# Side-chain swaps in a minibinder against a 3D domain-containing protein

The target is a 3D domain-containing protein from Candidatus Liptonbacteria, possibly a single domain of it.

Target sequence: MPRAGRVSVAERYVTITAYSSTPEETDDTPFITASGTHVREGVVAANFLPLGTAVKIPELYGDRLFVVEDRMHERNSDKLDIWMPTKAEAKQFGRQTARIVVIR

Starting binder sequence: SLSLADELILKLAEKIKDAVDNGASYKEVSDLAEELIKVAHENGMDVEIIKEEGSMTVTAKGKNAIITVNIEVDGDKPVKATIKIKMLPQ

A model of the two together, with the target as the first chain:
């Protein structure tokens, strides 16, 4: 058979920042995400996607998969925040704008 | 009525449609779509892009309106562009 059914790819064009898990940057449980998981490389925070949603950031990270496991402050309705192991890495990332690919 | 940002996005959407109607290349249409996406984001709109086999749909949602541009392609050739506007309640 040729292609099965319709294939679609959803992308968003968003501001991307980074965070780390320190008392200055998070609440009382700095290593536990809104999903109840432990922070690690590959975790992102976002408010506009369901928890558990996988995304890619092709311009910055190619095919690497990130998973939405955390939330941001409610005022950040259109941003993606990448968890990083250290505050220095998060500051060096800064603030960038890119397409993200939303994987089911 | 439409905001200044909405009008700017509509002008870019109309430029895309005009380019497609005049036989513009995939690259030309893609470059115009990228401009629309960036300008919408810069003006505080939420931008979603849906890519399907044979089409791409860009949706820019502002406070006053949702502007949608659908671009249909045949192979690598853009063949039709459609613009939709939905006014949002204040």
């Amino acid at each position: 058979m040729p292609r099965a059914g319709r294939v679609s790819v959803a992308e968003r064009y968003v501001t991307i920042t980074a965070y780390s898990s320190t008392p200055e940057e998070t609440d009382d449980t700095p290593f536990i995400t809104a999903s109840g998981t432990h922070v690690r490389e590959g975790v992102v925070a976002a408010n506009f996607l369901p928890l558990g949603t996988a995304v890619k950031i092709p311009e910055l990270y190619g095919d690497r998969l990130f998973v939405v496991e955390d939330r941001m402050h409610e005022r950040n309705s259109d941003k993606l925040d990448i968890w990083m192991p250290t505050k220095a890495e998060a500051k060096q990332f800064g603030r960038q704008t890119a397409r993200i690919v939303v994987i089911r | 009525s439409l905001s200044l940002a909405d009008e700017l996005i509509l002008k870019l959407a109309e430029k895309i449609k005009d380019a497609v109607d005049n036989g513009a290349s995939y690259k030309e249409v893609s470059d115009l779509a990228e401009e629309l996406i960036k300008v919408a984001h810069e003006n505080g709109m939420d931008v979603e892009i849906i890519k399907e086999e044979g089409s791409m749909t860009v949706t820019a949602k502002g406070k006053n309106a949702i502007i949608t541009v659908n671009i249909e392609v045949d192979g690598d050739k853009p063949v039709k562009a459609t613009i939709k506007i939905k006014m949002l309640p204040q």

All structures and outcomes here are computed, so every statement about binding reflects a prediction and not a measurement.

## The second helix and the first strand

The first design makes the swap E34->L in the binder's second helix, where the glutamate forms a salt bridge with target R99. Predicted affinity rises, and the variant becomes the working design. Leucine packs against R99, while binder K38 and H41 give up some contacts around target Y13 and V14. An arginine has a hydrocarbon stem that suits a nonpolar neighbor, and removing the acid may also ease repulsion from nearby target E11.

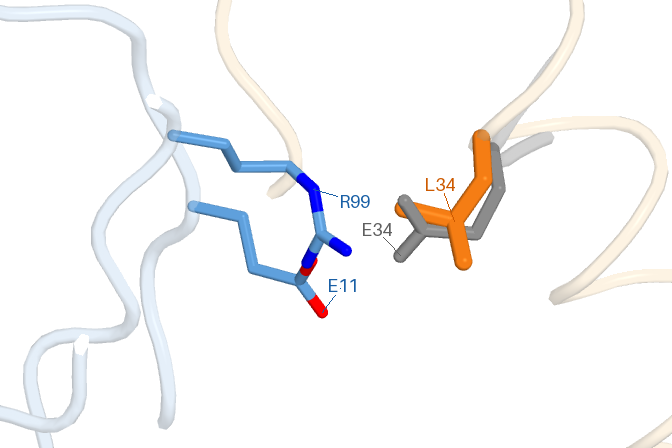
E34->L beside target E11 and R99, with the old side chain in gray, the new one in orange and target residues in blue. These views use one predicted model apiece and draw its polar contacts as dashes; the description keeps to bonds found in a majority of the models.

Farther along that helix, H41->Y replaces a histidine that rests against target Y13. The design ranks far lower, and the model finds no reliable placement for it. The longer tyrosine may not fit where the compact histidine ring sits.

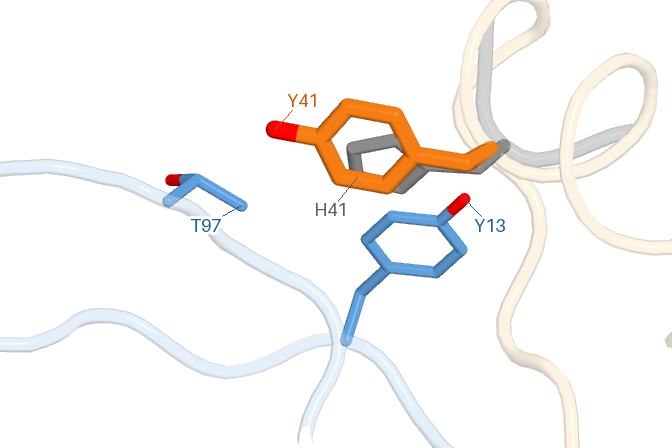
H41->Y overlaid on the earlier pose, with target Y13 and T97.

In the binder's first strand, I50->R changes a residue that only grazes target V9 and A10. The predicted loss is large, and the binding arrangement becomes uncertain. So light a contact explains little, though isoleucine favors strand geometry and may help hold this segment in shape.

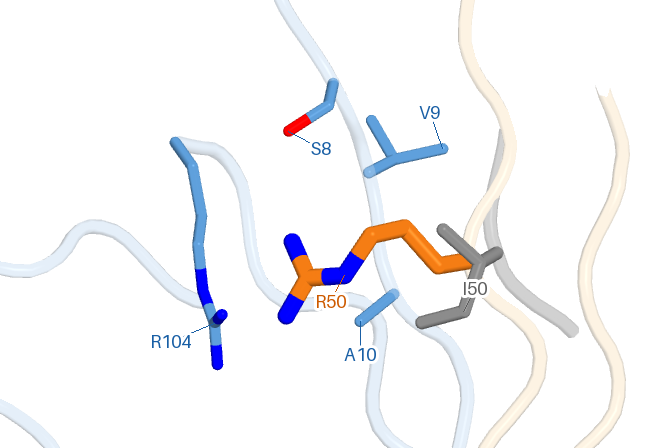
I50->R with target S8, V9, A10 and R104.

The swap L34->Y puts an aromatic ring where leucine lies against target R99. Predicted affinity falls sharply. Yet tyrosine packs against target E11 and R99 and hydrogen-bonds to E11, and binder K38, H41 and D46 gain contacts too. These additions do not explain the loss, although the ring may be too bulky to let the helix settle well.

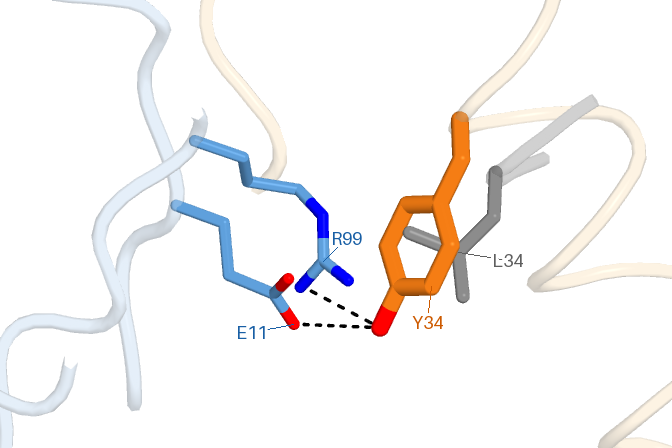
L34->Y between target E11 and R99.

## The strand pairing and its neighbors

One design combines K38->Q, at a helix residue that brushes target Y13, with I49->H, at a strand residue whose backbone hydrogen-bonds to that of target E11. It ranks far below the working design and has no dependable pose. Histidine could make the same backbone bond in principle, so altered side-chain packing is a plausible cause, but neither swap can be singled out.

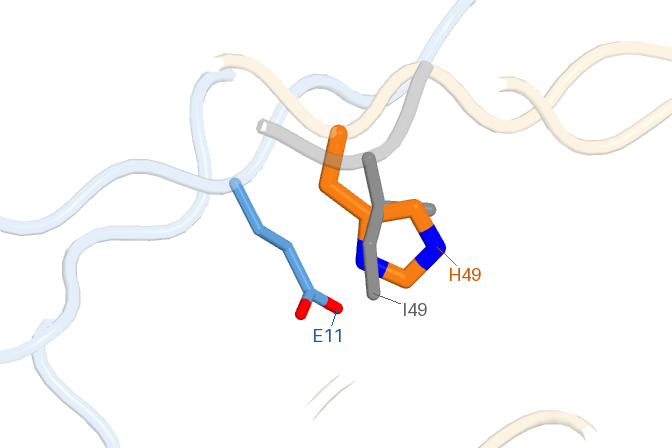
I49->H opposite target E11.

With E48->D, a binder side chain in faint contact with target A10 and E11 becomes one carbon shorter. A large predicted loss follows, and the complex is no longer modelled with confidence. The charge is unchanged, so the cause may be aspartate's shorter reach or its poor preference for strands.

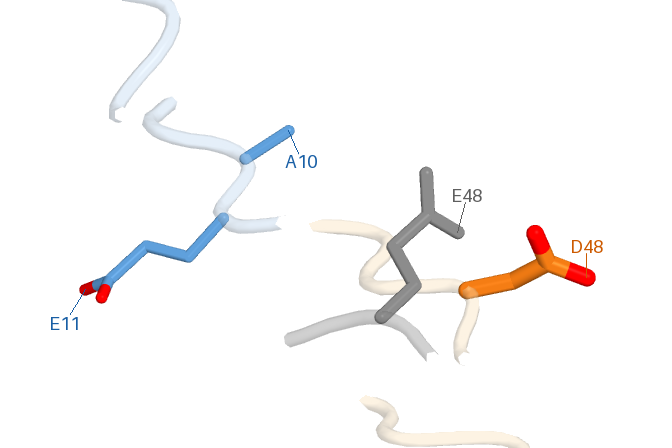
E48->D overlaid on the earlier pose, with target A10 and E11.

The swaps I49->K and I50->L change adjacent binder residues, the first paired with the backbone of target E11 and the second just reaching target V9 and A10. Predicted affinity drops steeply. K49 keeps the backbone bond and forms a salt bridge with E11, and L50 packs against A10. Binder D46 and E48 gain salt bridges to target R12, but binder K51 loses its own to E11. The two lysines may compete for one acid, or the strand may miss its beta-branched isoleucines.

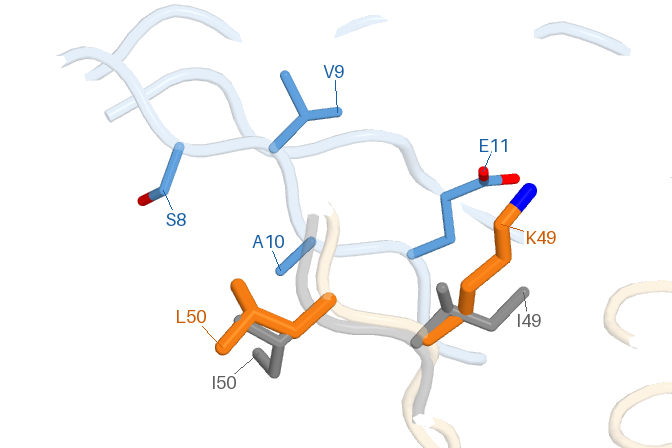
I49->K and I50->L along target S8, V9, A10 and E11.

On its own, I49->A trims the binder side chain at the backbone pairing with target E11. This design ranks far lower and cannot be placed reliably. Alanine retains the backbone groups needed for pairing, which suggests that isoleucine's bulk or strand preference keeps them in position.

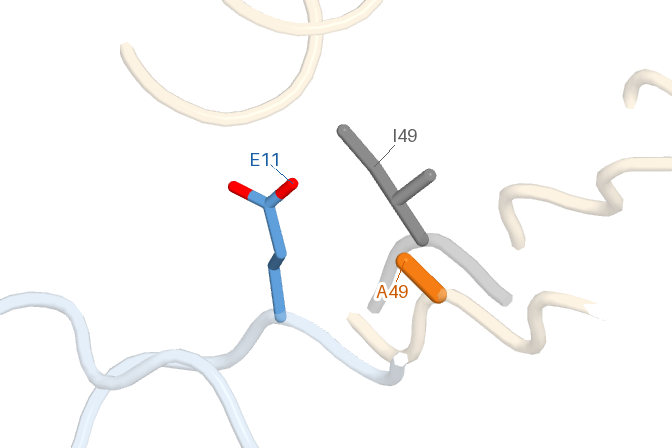
I49->A overlaid on the earlier pose, with target E11.

The pair I37->H and E53->L alters a helix residue packed against target Y13 and a loop residue salt-bridged to target R6. The result is a large predicted loss, with no trustworthy pose. A nonpolar contact turns polar and a charge pair disappears, and either change could be responsible.

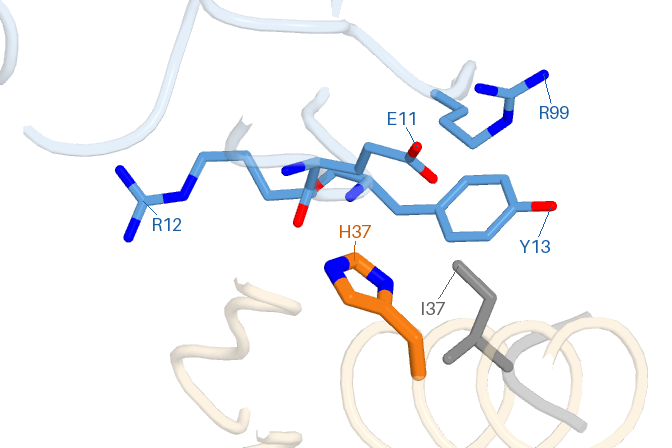
I37->H among target E11, R12, Y13 and R99.

Binder K51 pairs its backbone with target V9 and forms a salt bridge with target E11, and K51->A cuts its side chain to a methyl group. Predicted affinity falls a long way, leaving the docking uncertain. Alanine cannot reach E11, so the lysine side chain probably helps anchor this end of the strand.

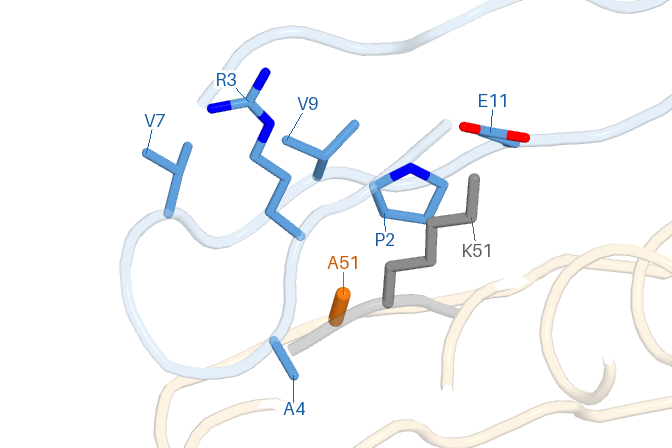
K51->A with target V9, E11 and neighboring residues.

The swaps I49->M and K51->W change both binder residues that pair with the backbone of target V9 and E11. The design ranks much lower, and no convincing complex emerges. It gives up beta-branching at 49 and the positive charge at 51, and their separate costs cannot be read from this result.

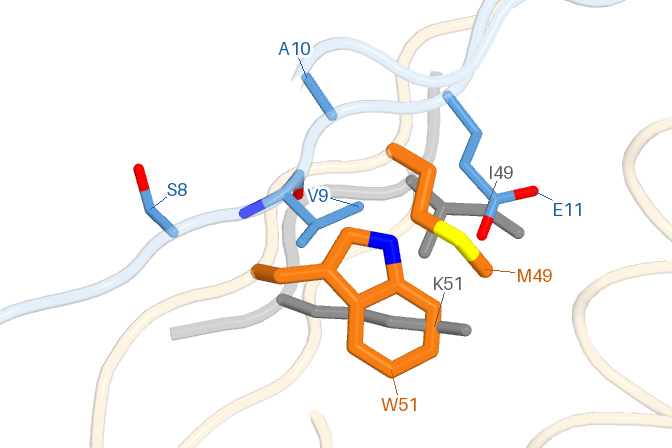
I49->M and K51->W overlaid on the earlier pose, with target S8 through E11.

## Around target R12 and Y13

The swap V47->Q, at a strand residue packed against target Y13, comes together with K84->D, in the binder's fourth strand and without lasting target contact. Predicted affinity rises, and both swaps enter the working design. Glutamine packs against target R12 and Y13 and hydrogen-bonds to the Y13 backbone. Binder I37, K38 and H41 also gain packing on target R12, Y13 and V14, respectively. Glutamine's reach and amide group offer a plausible explanation, but an indirect contribution from D84 cannot be excluded.

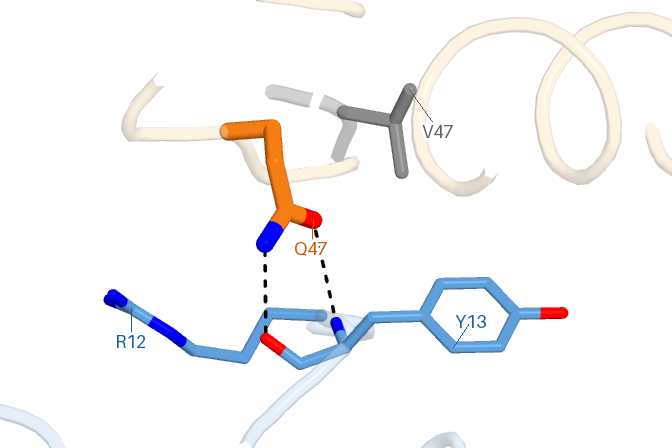
V47->Q against target R12 and Y13.

Next door, E48->H replaces a binder glutamate that lightly touches target A10, E11, R12 and R104. The design ranks lower. Histidine only skims E11 and R12, although binder I50 now packs against A10. Taken with the aspartate result, this suggests that both charge and length matter near the two arginines.

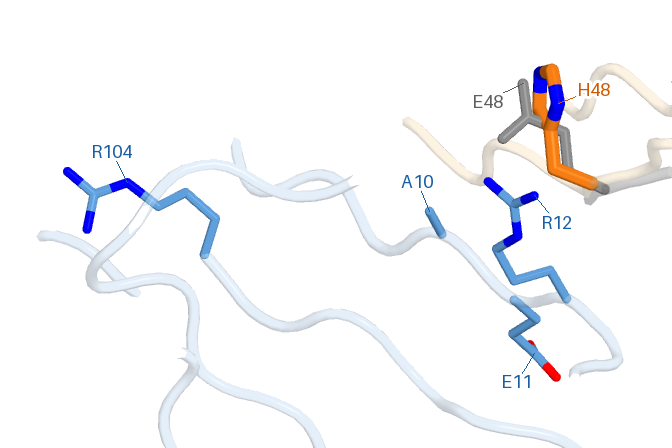
E48->H with target A10, E11, R12 and R104.

In the second helix, L34->W and K38->I change residues that now lie against target E11 and R99, and target Y13, respectively. The outcome is a predicted loss. Tryptophan spreads over E11, R12, Y13 and R99, isoleucine keeps the Y13 contact, and the binder strand gains some contacts. However, binder I37 loses its packing on R12 and Y13. The large ring may crowd it out, though the swap at 38 could share the blame.

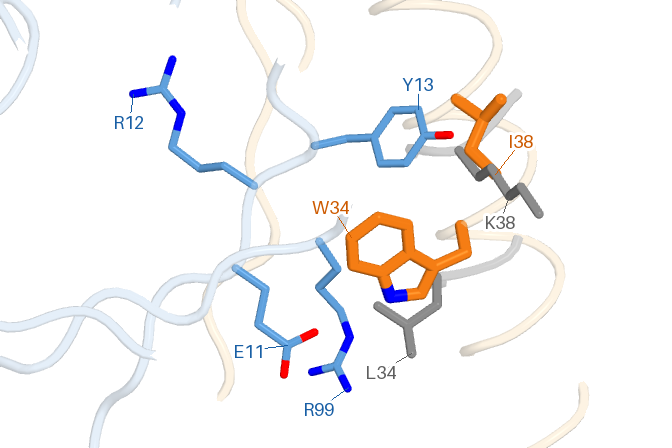
L34->W and K38->I facing target E11, R12, Y13 and R99.

## Target E11 and positions outside the interface

The swap V73->L lies in the binder's third strand, at a residue with no persistent target contact. Predicted affinity is essentially unchanged, and the working design keeps valine. Leucine also stays clear of the target, consistent with a conservative change outside the interface.

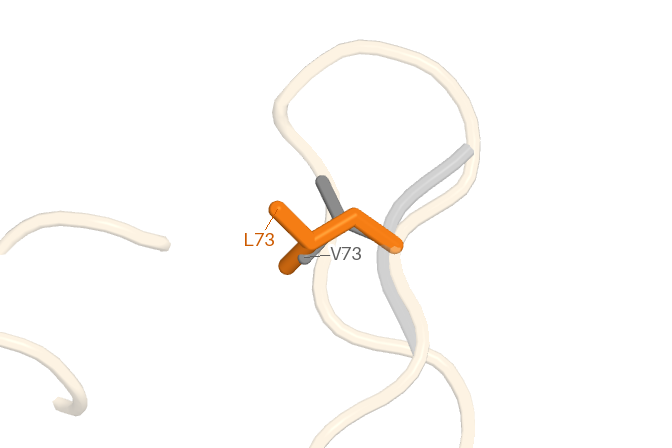
V73->L, with no target residue close enough to draw.

Two acids arrive with L34->D and K51->E, replacing the leucine against target E11 and R99 and the lysine salt-bridged to E11. This design ranks lower. D34 forms a salt bridge with R99, and E51 keeps the backbone bond to target V9, but both place negative charge near E11. Repulsion likely outweighs the new charge pair, though the cost cannot be divided between the swaps.

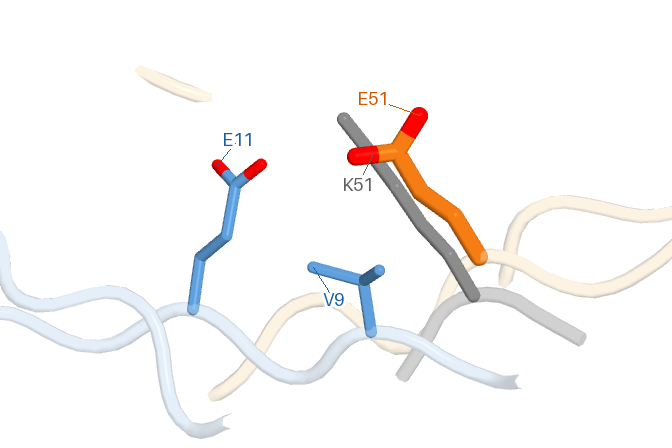
K51->E beside target V9 and E11.

With L34->H, a small polar ring replaces the leucine that contacts target E11 and R99. The result is a predicted gain, and this becomes the working design. Histidine keeps the packing on R99 and hydrogen-bonds to E11, while binder K51 adds packing against E11. Tyrosine also makes such a bond, so the advantage probably lies in offering it from a more compact side chain.

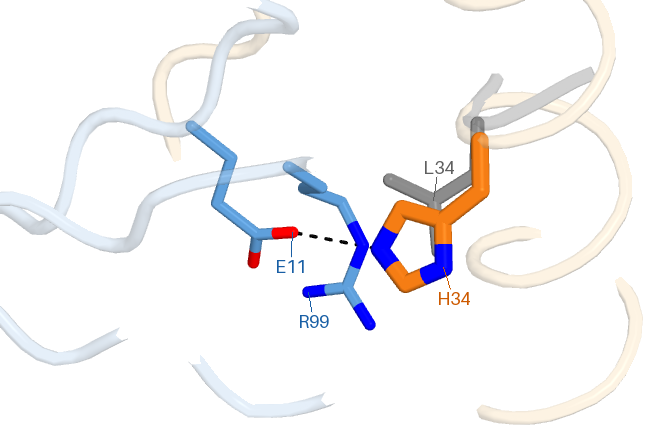
L34->H between target E11 and R99.

In the binder's first helix, L4->R changes a residue that has no steady contact with the target. The design ranks about level, and the swap is not carried forward. Arginine finds no stable partner on the target either, which may be why the added charge matters little.

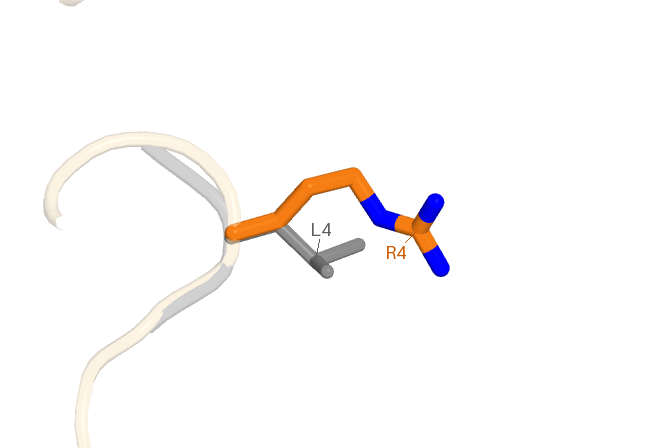
L4->R, with no target residue within drawing range.

The single swap K51->W replaces the lysine that pairs with the backbone of target V9 and both packs against and salt-bridges target E11. Predicted affinity falls. Tryptophan preserves the backbone bond, packs against V9 and E11, and hydrogen-bonds to E11. That neutral bond and broader packing apparently do not make up for the lost charge pair.

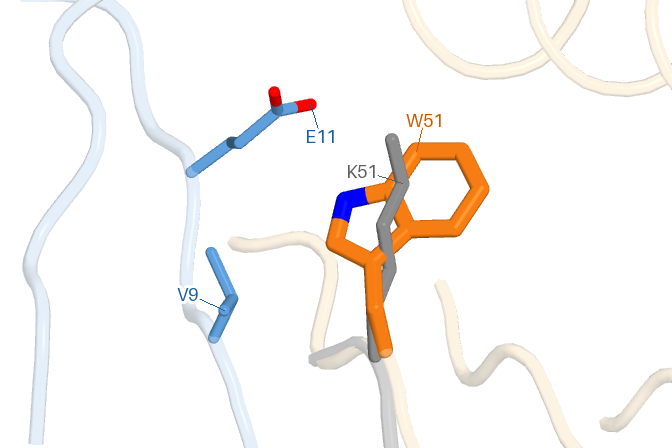
K51->W against target V9 and E11.

## The interface as a whole

The best design carries E34->H, V47->Q and K84->D relative to the start. It ranks far higher than the starting binder, and its interface is predicted with confidence.

Best binder sequence: SLSLADELILKLAEKIKDAVDNGASYKEVSDLAHELIKVAHENGMDQEIIKEEGSMTVTAKGKNAIITVNIEVDGDKPVKATIDIKMLPQ

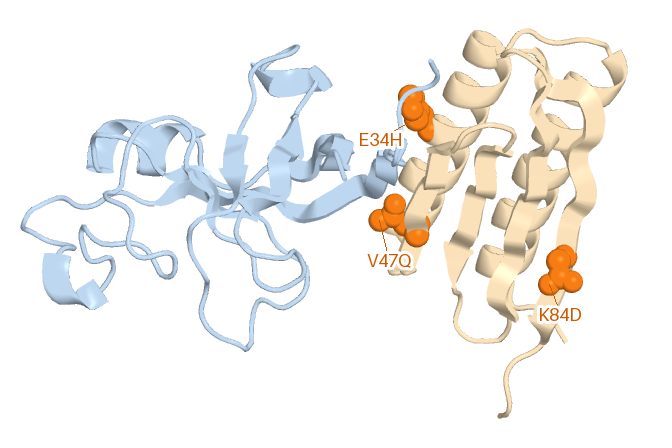
The whole complex, with the target in pale blue, the binder in pale orange and the side chains that differ from the start as orange spheres.

The predictions favor a binder that pairs a strand with target V9 through Y13 and lays a helix over target Y13 and R99. On the binder strand, I49 and K51 supply the backbone bonds. Position 49 does best with beta-branched isoleucine, and 51 with a long, positive side chain that reaches target E11. Binder E48 and I50 are worth keeping despite their light contacts, and D46 provides a salt bridge to target R12. Glutamine at 47 adds packing and a hydrogen bond to the Y13 backbone, though it is tested only alongside D84.

On the binder helix, position 34 favors a medium-sized, non-acidic side chain against target R99, with histidine ahead of leucine. Binder I37, K38 and H41 cover target Y13, and the compact histidine at 41 is preferred to tyrosine. Evidence for 37 and 38 comes only from paired swaps.

The predictions argue against acids near target E11, large aromatics at binder positions 34, 41 and 51, and shortened side chains at 48, 49 and 51. Extra contacts alone are a poor guide, since several designs gain them and still rank lower.